# Shaping a minibinder for ribosomal protein uS8

How can a small helical protein cover an oily patch while accommodating the charges around it? That is the problem posed by this site on small ribosomal subunit protein uS8 from the Parcubacteria group, where aliphatic and aromatic side chains lie among lysines, arginines and acids. Every structure and outcome here comes from computational prediction, and none is measured.

Target sequence: MTDPIADMLTRIKNAYAVKKETVSVPYSKFKYALAQVLGKEGFVMEVERKGRGVKRTIAIKLNYVEGEPAVTNFKRISKPGQRTYSGYSEISKHRRGRGMAILSTPQGLLTDKEARKNKIGGEILCEIW

Starting binder, a three-helix design: GPDEESERIMMALLLMAAIAVVNEDPGNERLRELLAELWQLFRDGDARSFDRVISEFSDEYDQ

Computed backbone of the complex, before any changes:
Amino acid sequence: MTDPIADMLTRIKNAYAVKKETVSVPYSKFKYALAQVLGKEGFVMEVERKGRGVKRTIAIKLNYVEGEPAVTNFKRISKPGQRTYSGYSEISKHRRGRGMAILSTPQGLLTDKEARKNKIGGEILCEIW
Amino acid sequence: GPDEESERIMMALLLMAAIAVVNEDPGNERLRELLAELWQLFRDGDARSFDRVISEFSDEYDQ
């Protein structure tokens, strides 16, 4: 059963497929948090809240690199029998500085940027670029 | 297939958003419990359960 949050990501994916410049989705607090993560990580260009009350929307400007969508790949790095550990200073080498990774650390689940900020290494669970 | 990879990407992005939310409000025990559940479901590849729990996370956060 697909919820409205997954619908937002599907709309973004479909907009990229037809090379739209922007996409607009109904506002919710969590959708806005998700959009901000996408913007911070470069998966979209700009994120703005627009309107007031129940008619609020999130306007999202898509990010193209040399005519291609910024988000192209997912890779699961760690799995049973093939675990990958990385020190915090070496995390970005997996992606040439693009995209993001999720790490399992002694302090819990962290993004690669948070792991670097906190100077904590961990098991790289997946990468998105 | 492409749909399965797309689904995994969407689950990963949702998980990243949940992590960011919890990091900004670390005192909310319910959100931390839901994040732990989301992580386990992501590792298991249980997309249906993940969708249910992400909706629960969103409802809790949107209150």

Each variant is built on the best design so far and compared with it. Swaps always refer to the binder.

## R8->M, I9->A and I19->Q

Is this variant predicted to bind more strongly or more weakly than the starting design? More strongly, and it becomes the best design so far.

All three swaps lie in helix 1. Binder R8 puts a positive charge near target R76, whereas methionine rests against R76 and keeps the contact with target F74. The smaller A9 still reaches F74. Q19 touches target L109, as isoleucine does, and adds a hydrogen bond to its backbone. Binder R43 also gains a salt bridge to target E123. Less repulsion and better polar pairing may both help, but no swap is tested alone.

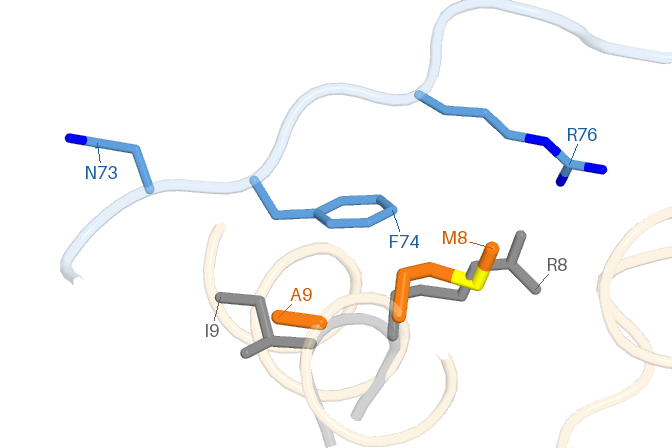
R8->M and I9->A beside target N73, F74 and R76, with old side chains gray, new ones orange and target residues blue. These views use one predicted model apiece and draw its polar contacts as dashes; a bond that most other predictions lack is treated as absent in the text.

## D51->E

Is D51->E expected to increase affinity? No change is expected, so D51 stays.

In helix 3, the aspartate touches target M1 and hydrogen-bonds to the backbone of target T2. Glutamate trades that bond for contact with target D3. Either acid leaves a negative charge near D3, so lengthening the side chain probably leaves the mismatch unresolved.

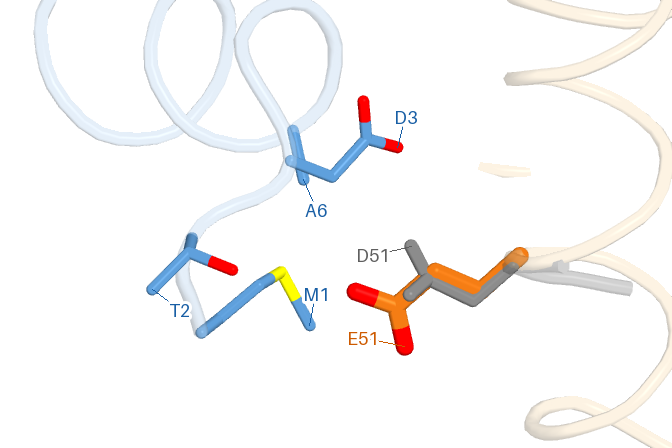
D51->E near target M1, T2, D3 and A6.

## A12->W, A17->W and F42->W

Do these swaps compromise predicted binding? Yes, severely, and they are dropped.

In helix 1, binder A12 grazes target F74, I102, C126 and I128, while A17 fits against target F30 and L34. Binder F42, in helix 2, meets target L125 and the R76 backbone. With the tryptophans, the binder has no reliable placement. Crowding where the alanines sit is plausible, though no single swap can be blamed.

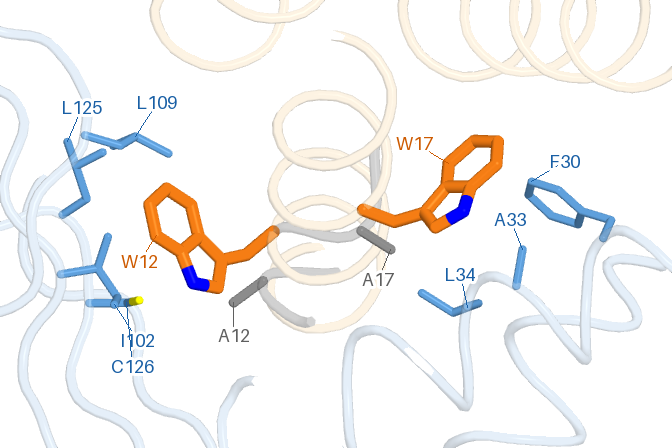
A17->W and A12->W among target F30, L34, I102, L109 and C126.

## F57->A, S58->G and D62->S

Do these swaps strengthen or weaken the modelled complex? They weaken it greatly and are not kept.

Before the swaps, helix 3 covers target F30 with F57 and S58, and binder D62 hydrogen-bonds to the backbone of target K29 and F30. Afterward, the prediction settles on no trustworthy arrangement. Removing an aromatic ring and introducing a helix-destabilizing glycine could both contribute.

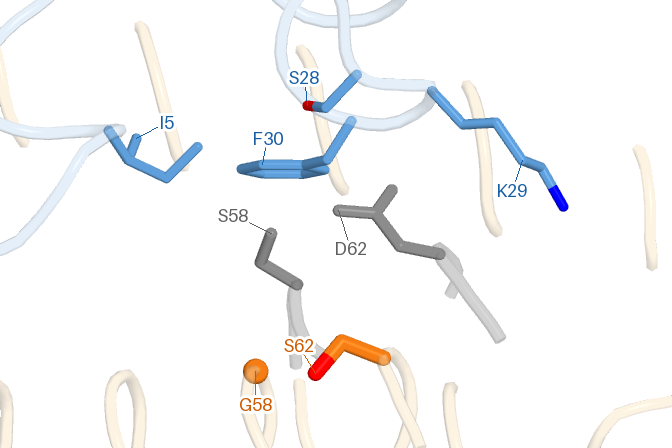
D62->S and S58->G, overlaid on the earlier design's pose, near target I5, S28, K29 and F30.

## M10->I, Q19->T and S58->W

Is it true that these swaps would leave binding unaffected? No, predicted binding drops sharply, and they are discarded.

In helix 1, M10 touches target L9 and Q19 bonds to the target L109 backbone. In helix 3, S58 nestles against target I5 and F30. The variant's position is too uncertain to assign new contacts. Threonine may be too short to replace glutamine, or tryptophan too large to replace serine.

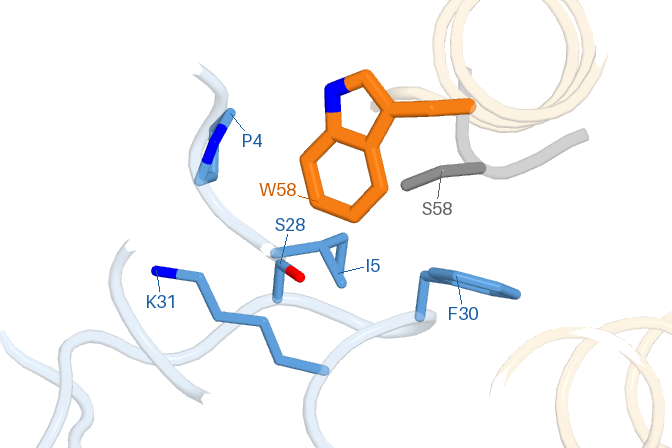
S58->W beside target P4, I5, S28, F30 and K31.

## S6->D

True or false: S6->D strengthens predicted binding. False; it is essentially unchanged, and S6 stays.

This helix 1 serine hydrogen-bonds to target K13, and aspartate makes the pairing a salt bridge. Charged groups pay a price for shedding water, which may cancel the added attraction.

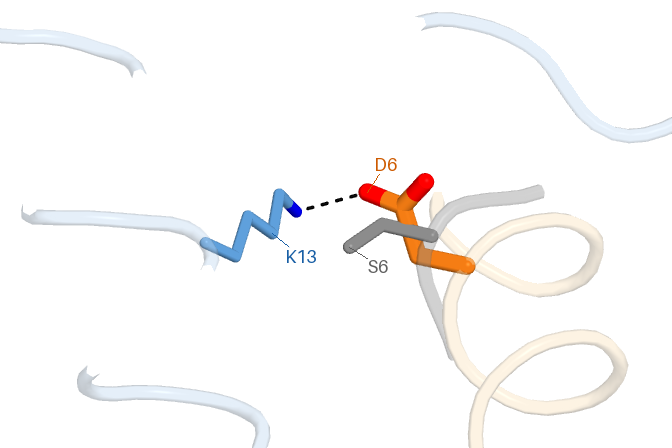
S6->D facing target K13.

## R43->Y

Is the R43->Y variant a stronger or weaker binder in the prediction? Neither; it is about on par, so R43 remains.

The helix 2 arginine forms a salt bridge with target E123 but sits near the like charge of target R83. Tyrosine gives up the bridge and a backbone hydrogen bond to target R76, instead bonding to R83 and leaning on it and target L125. The gains and losses seem to balance.

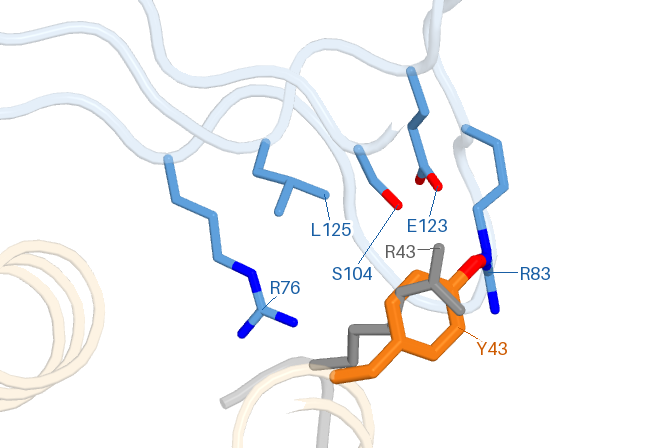
R43->Y among target R76, R83, S104, E123 and L125.

## L14->I

Is L14->I expected to increase affinity? Yes, and this variant becomes the best design so far.

Leucine in helix 1 touches target I5 and L9. Isoleucine keeps those contacts and also reaches target F30. Elsewhere, binder A9, L13 and M16 gain contacts, while M8, R43 and S58 lose some. Since the two isomers are the same size, the benefit probably comes from shape.

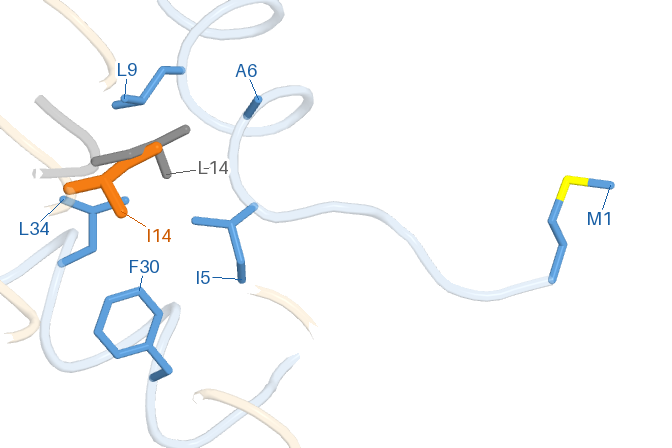
L14->I among target I5, A6, L9, F30 and L34.

## F42->Y

Does F42->Y compromise predicted binding? No, it is an improvement and is carried forward.

Both rings lie against target L125 from helix 2. The added hydroxyl makes no identified hydrogen bond, and binder Q19 loses contact with target G108. The contacts do not explain this gain.

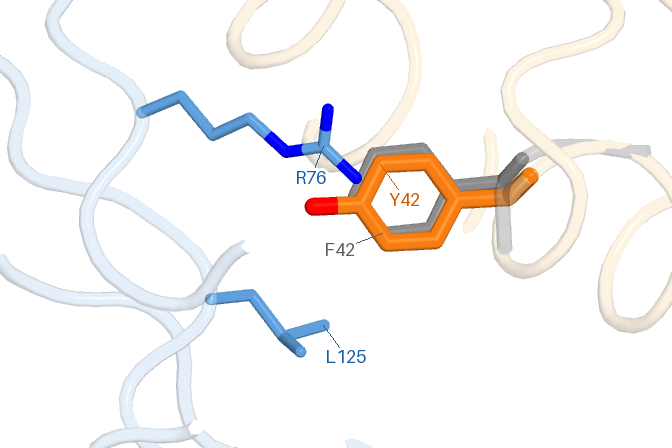
F42->Y beside target R76 and L125.

## L15->I

Does L15->I strengthen or weaken the modelled complex? It weakens it, so L15 stays.

This helix 1 leucine only brushes target L109. Isoleucine makes fuller contact, as does binder M16, so the contacts do not account for the loss. One possibility is that branching next to the backbone suits the helix poorly at this position.

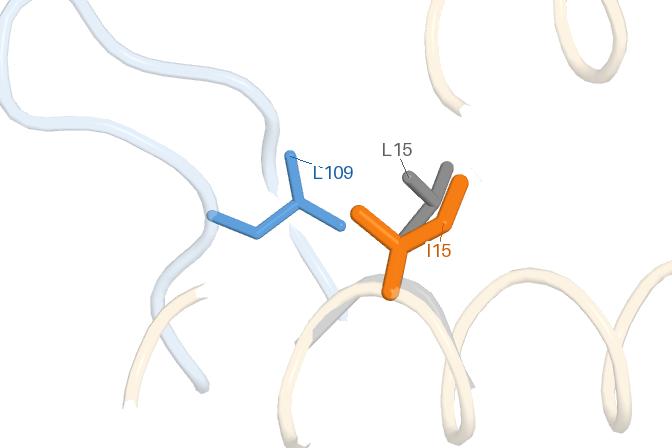
L15->I next to target L109.

## L15->F, A18->L and I54->V

Is it true that these swaps would leave binding unaffected? No, a large drop is predicted, and none is kept.

In helix 1, F15 makes fuller contact with target L109, and L18 touches target F30 as alanine does. In helix 3, shortening I54 to valine keeps target I5 within reach but loses F30. Binder I14 and A17 also lose F30, suggesting that the combination disturbs the fit around that ring.

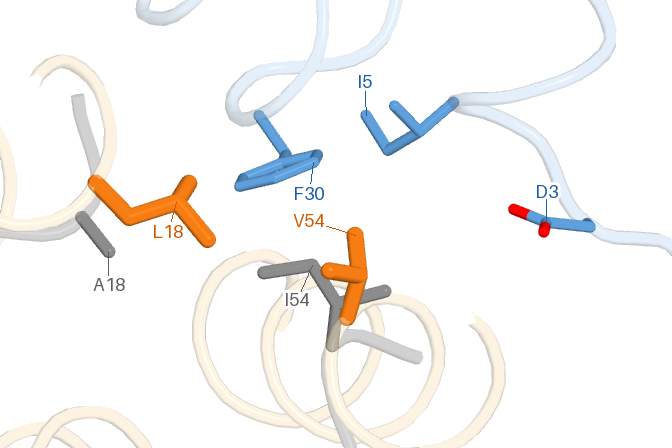
I54->V and A18->L near target D3, I5 and F30.

## A12->F, A18->G and Y61->H

True or false: these swaps strengthen predicted binding. False; it gets far weaker, and they are set aside.

Beforehand, A12 in helix 1 skims target I102, L109 and C126, and A18 touches target F30. Y61 in helix 3 lies against target K29 and F30. No dependable binding mode emerges for the variant. A large ring at binder position 12 again accompanies a steep loss, but again it comes with other swaps.

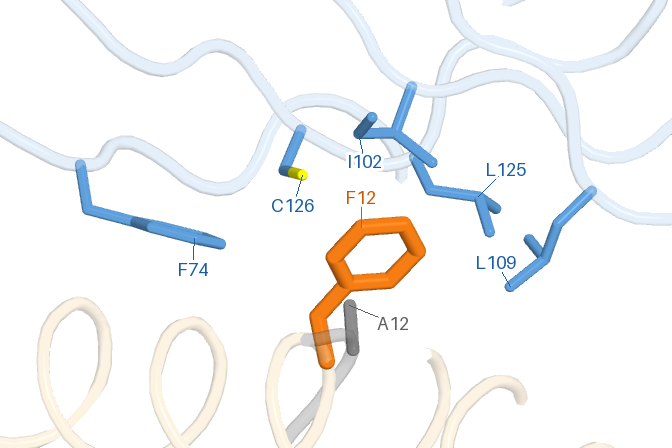
A12->F among target F74, I102, L109, L125 and C126.

## M16->W, Y42->K and F57->V

Is this variant predicted to be a stronger or weaker binder? Much weaker, so the best design so far stands.

M16 in helix 1 meets target M100, I102 and T111. Tryptophan spreads further and hydrogen-bonds to target E114. However, K42 in helix 2 scarcely reaches target L125, where tyrosine rests. V57 in helix 3 still touches target F30, but binder I14 and A17 no longer do. The wider reach of tryptophan apparently cannot offset losses elsewhere, and may help cause them.

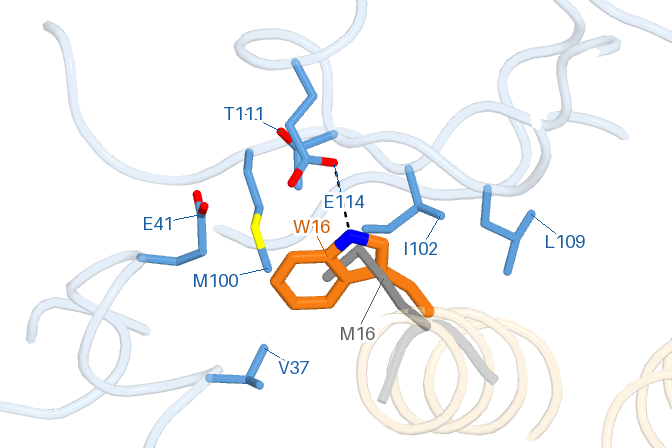
M16->W among target V37, E41, M100, I102, L109, T111 and E114.

## W39->E, D51->S and D62->E

Are these swaps expected to increase affinity? Yes, and all three enter the best design so far.

In helix 2, W39 lies against target S104 and L125, whereas glutamate hydrogen-bonds to S104. In helix 3, S51 replaces an acid that barely reaches target D3 with a neutral group that bonds to it. E62 keeps the hydrogen bond to the target K29 backbone and also leans on that residue. Better polar matching is a plausible cause, though the credit cannot be divided.

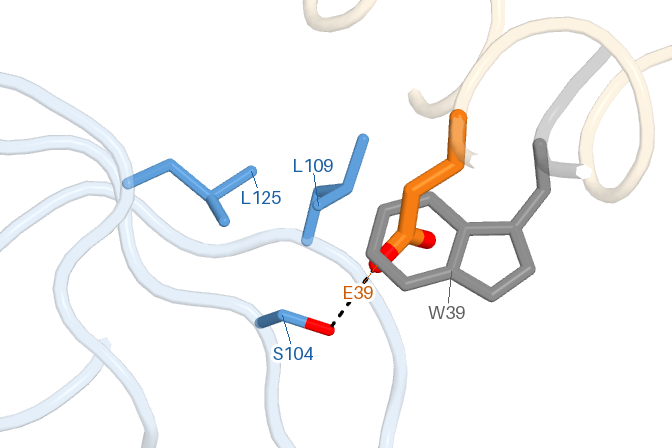
W39->E beside target S104, L109 and L125.

## I14->D

Does I14->D compromise predicted binding? Yes, heavily, so I14 stays.

Isoleucine fits against target I5, L9 and F30, while aspartate hardly touches them. Placing a short, charged side chain in this oily cluster probably sacrifices packing and imposes a cost for removing water.

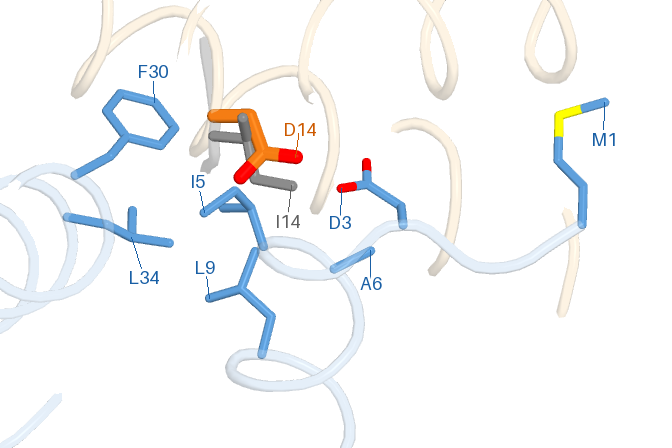
I14->D among target I5, A6, L9, F30 and L34.

## A18->I

Does A18->I strengthen or weaken the modelled complex? It weakens it greatly, and A18 is retained.

Alanine sits against target F30, but isoleucine finds no stable contact with the target. Binder I14 and A17 lose F30 as well, just as in the variant containing A18->L. Extra bulk here probably pushes helix 1 away from the ring.

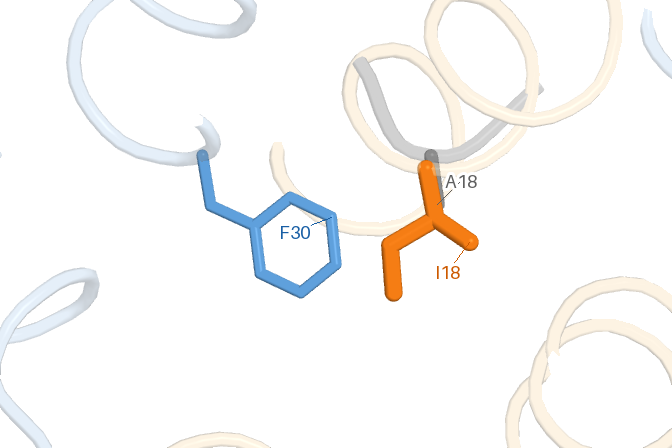
A18->I beside target F30.

## S51->G

Is it true that S51->G would leave binding unaffected? Yes, the prediction is essentially unchanged, and S51 stays.

Glycine loses serine's hydrogen bond to target D3, while binder I54 gains contact with D3 and binder M10 with target M1. The bond therefore appears dispensable. If D51->S helped earlier, removing the charge may have mattered more than adding the bond.

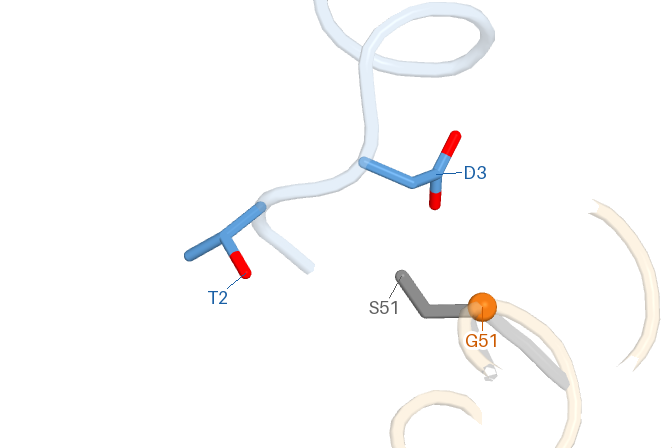
S51->G near target T2 and D3.

## What this target wants from a binder

The best design overall carries R8->M, I9->A, L14->I, I19->Q, W39->E, F42->Y, D51->S and D62->E. It is predicted to bind far better than the start, with a confidently modelled interface.

Final sequence: GPDEESEMAMMALILMAAQAVVNEDPGNERLRELLAELEQLYRDGDARSFSRVISEFSDEYEQ

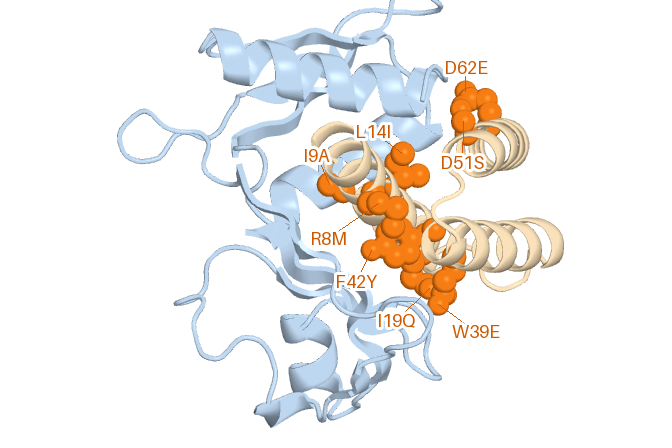
The final complex, with the target pale blue, the binder pale orange and side chains that differ from the start shown as orange spheres.

The predictions favor a close fit around target F30, which meets binder I14, A17, A18 and V21 from helix 1 and I54, F57, S58 and Y61 from helix 3. The clearest preferences are a nonpolar side chain at binder position 14, with isoleucine ahead of leucine, and a small one at 18. Binder L13 and M16 extend the oily contact toward target L38 and I102. Single swaps also favor leucine over isoleucine at binder position 15 and tyrosine over phenylalanine at 42.

Around this core, the favored design has neutral M8 beside target R76 and polar partners for the target's L109 backbone, S104 and K29 backbone in binder Q19, E39 and E62. These choices are supported only as parts of combinations. Binder positions 6, 43 and 51 tolerate the alternatives tried.

The predictions argue against charge at binder position 14 and bulk at 18. Less certainly, they disfavor large rings at 12, 17 and 58, and trimming the helix 3 side chains that cover target F30. Added contacts often bring no predicted gain here, so they count for less than preserving the fit around that ring.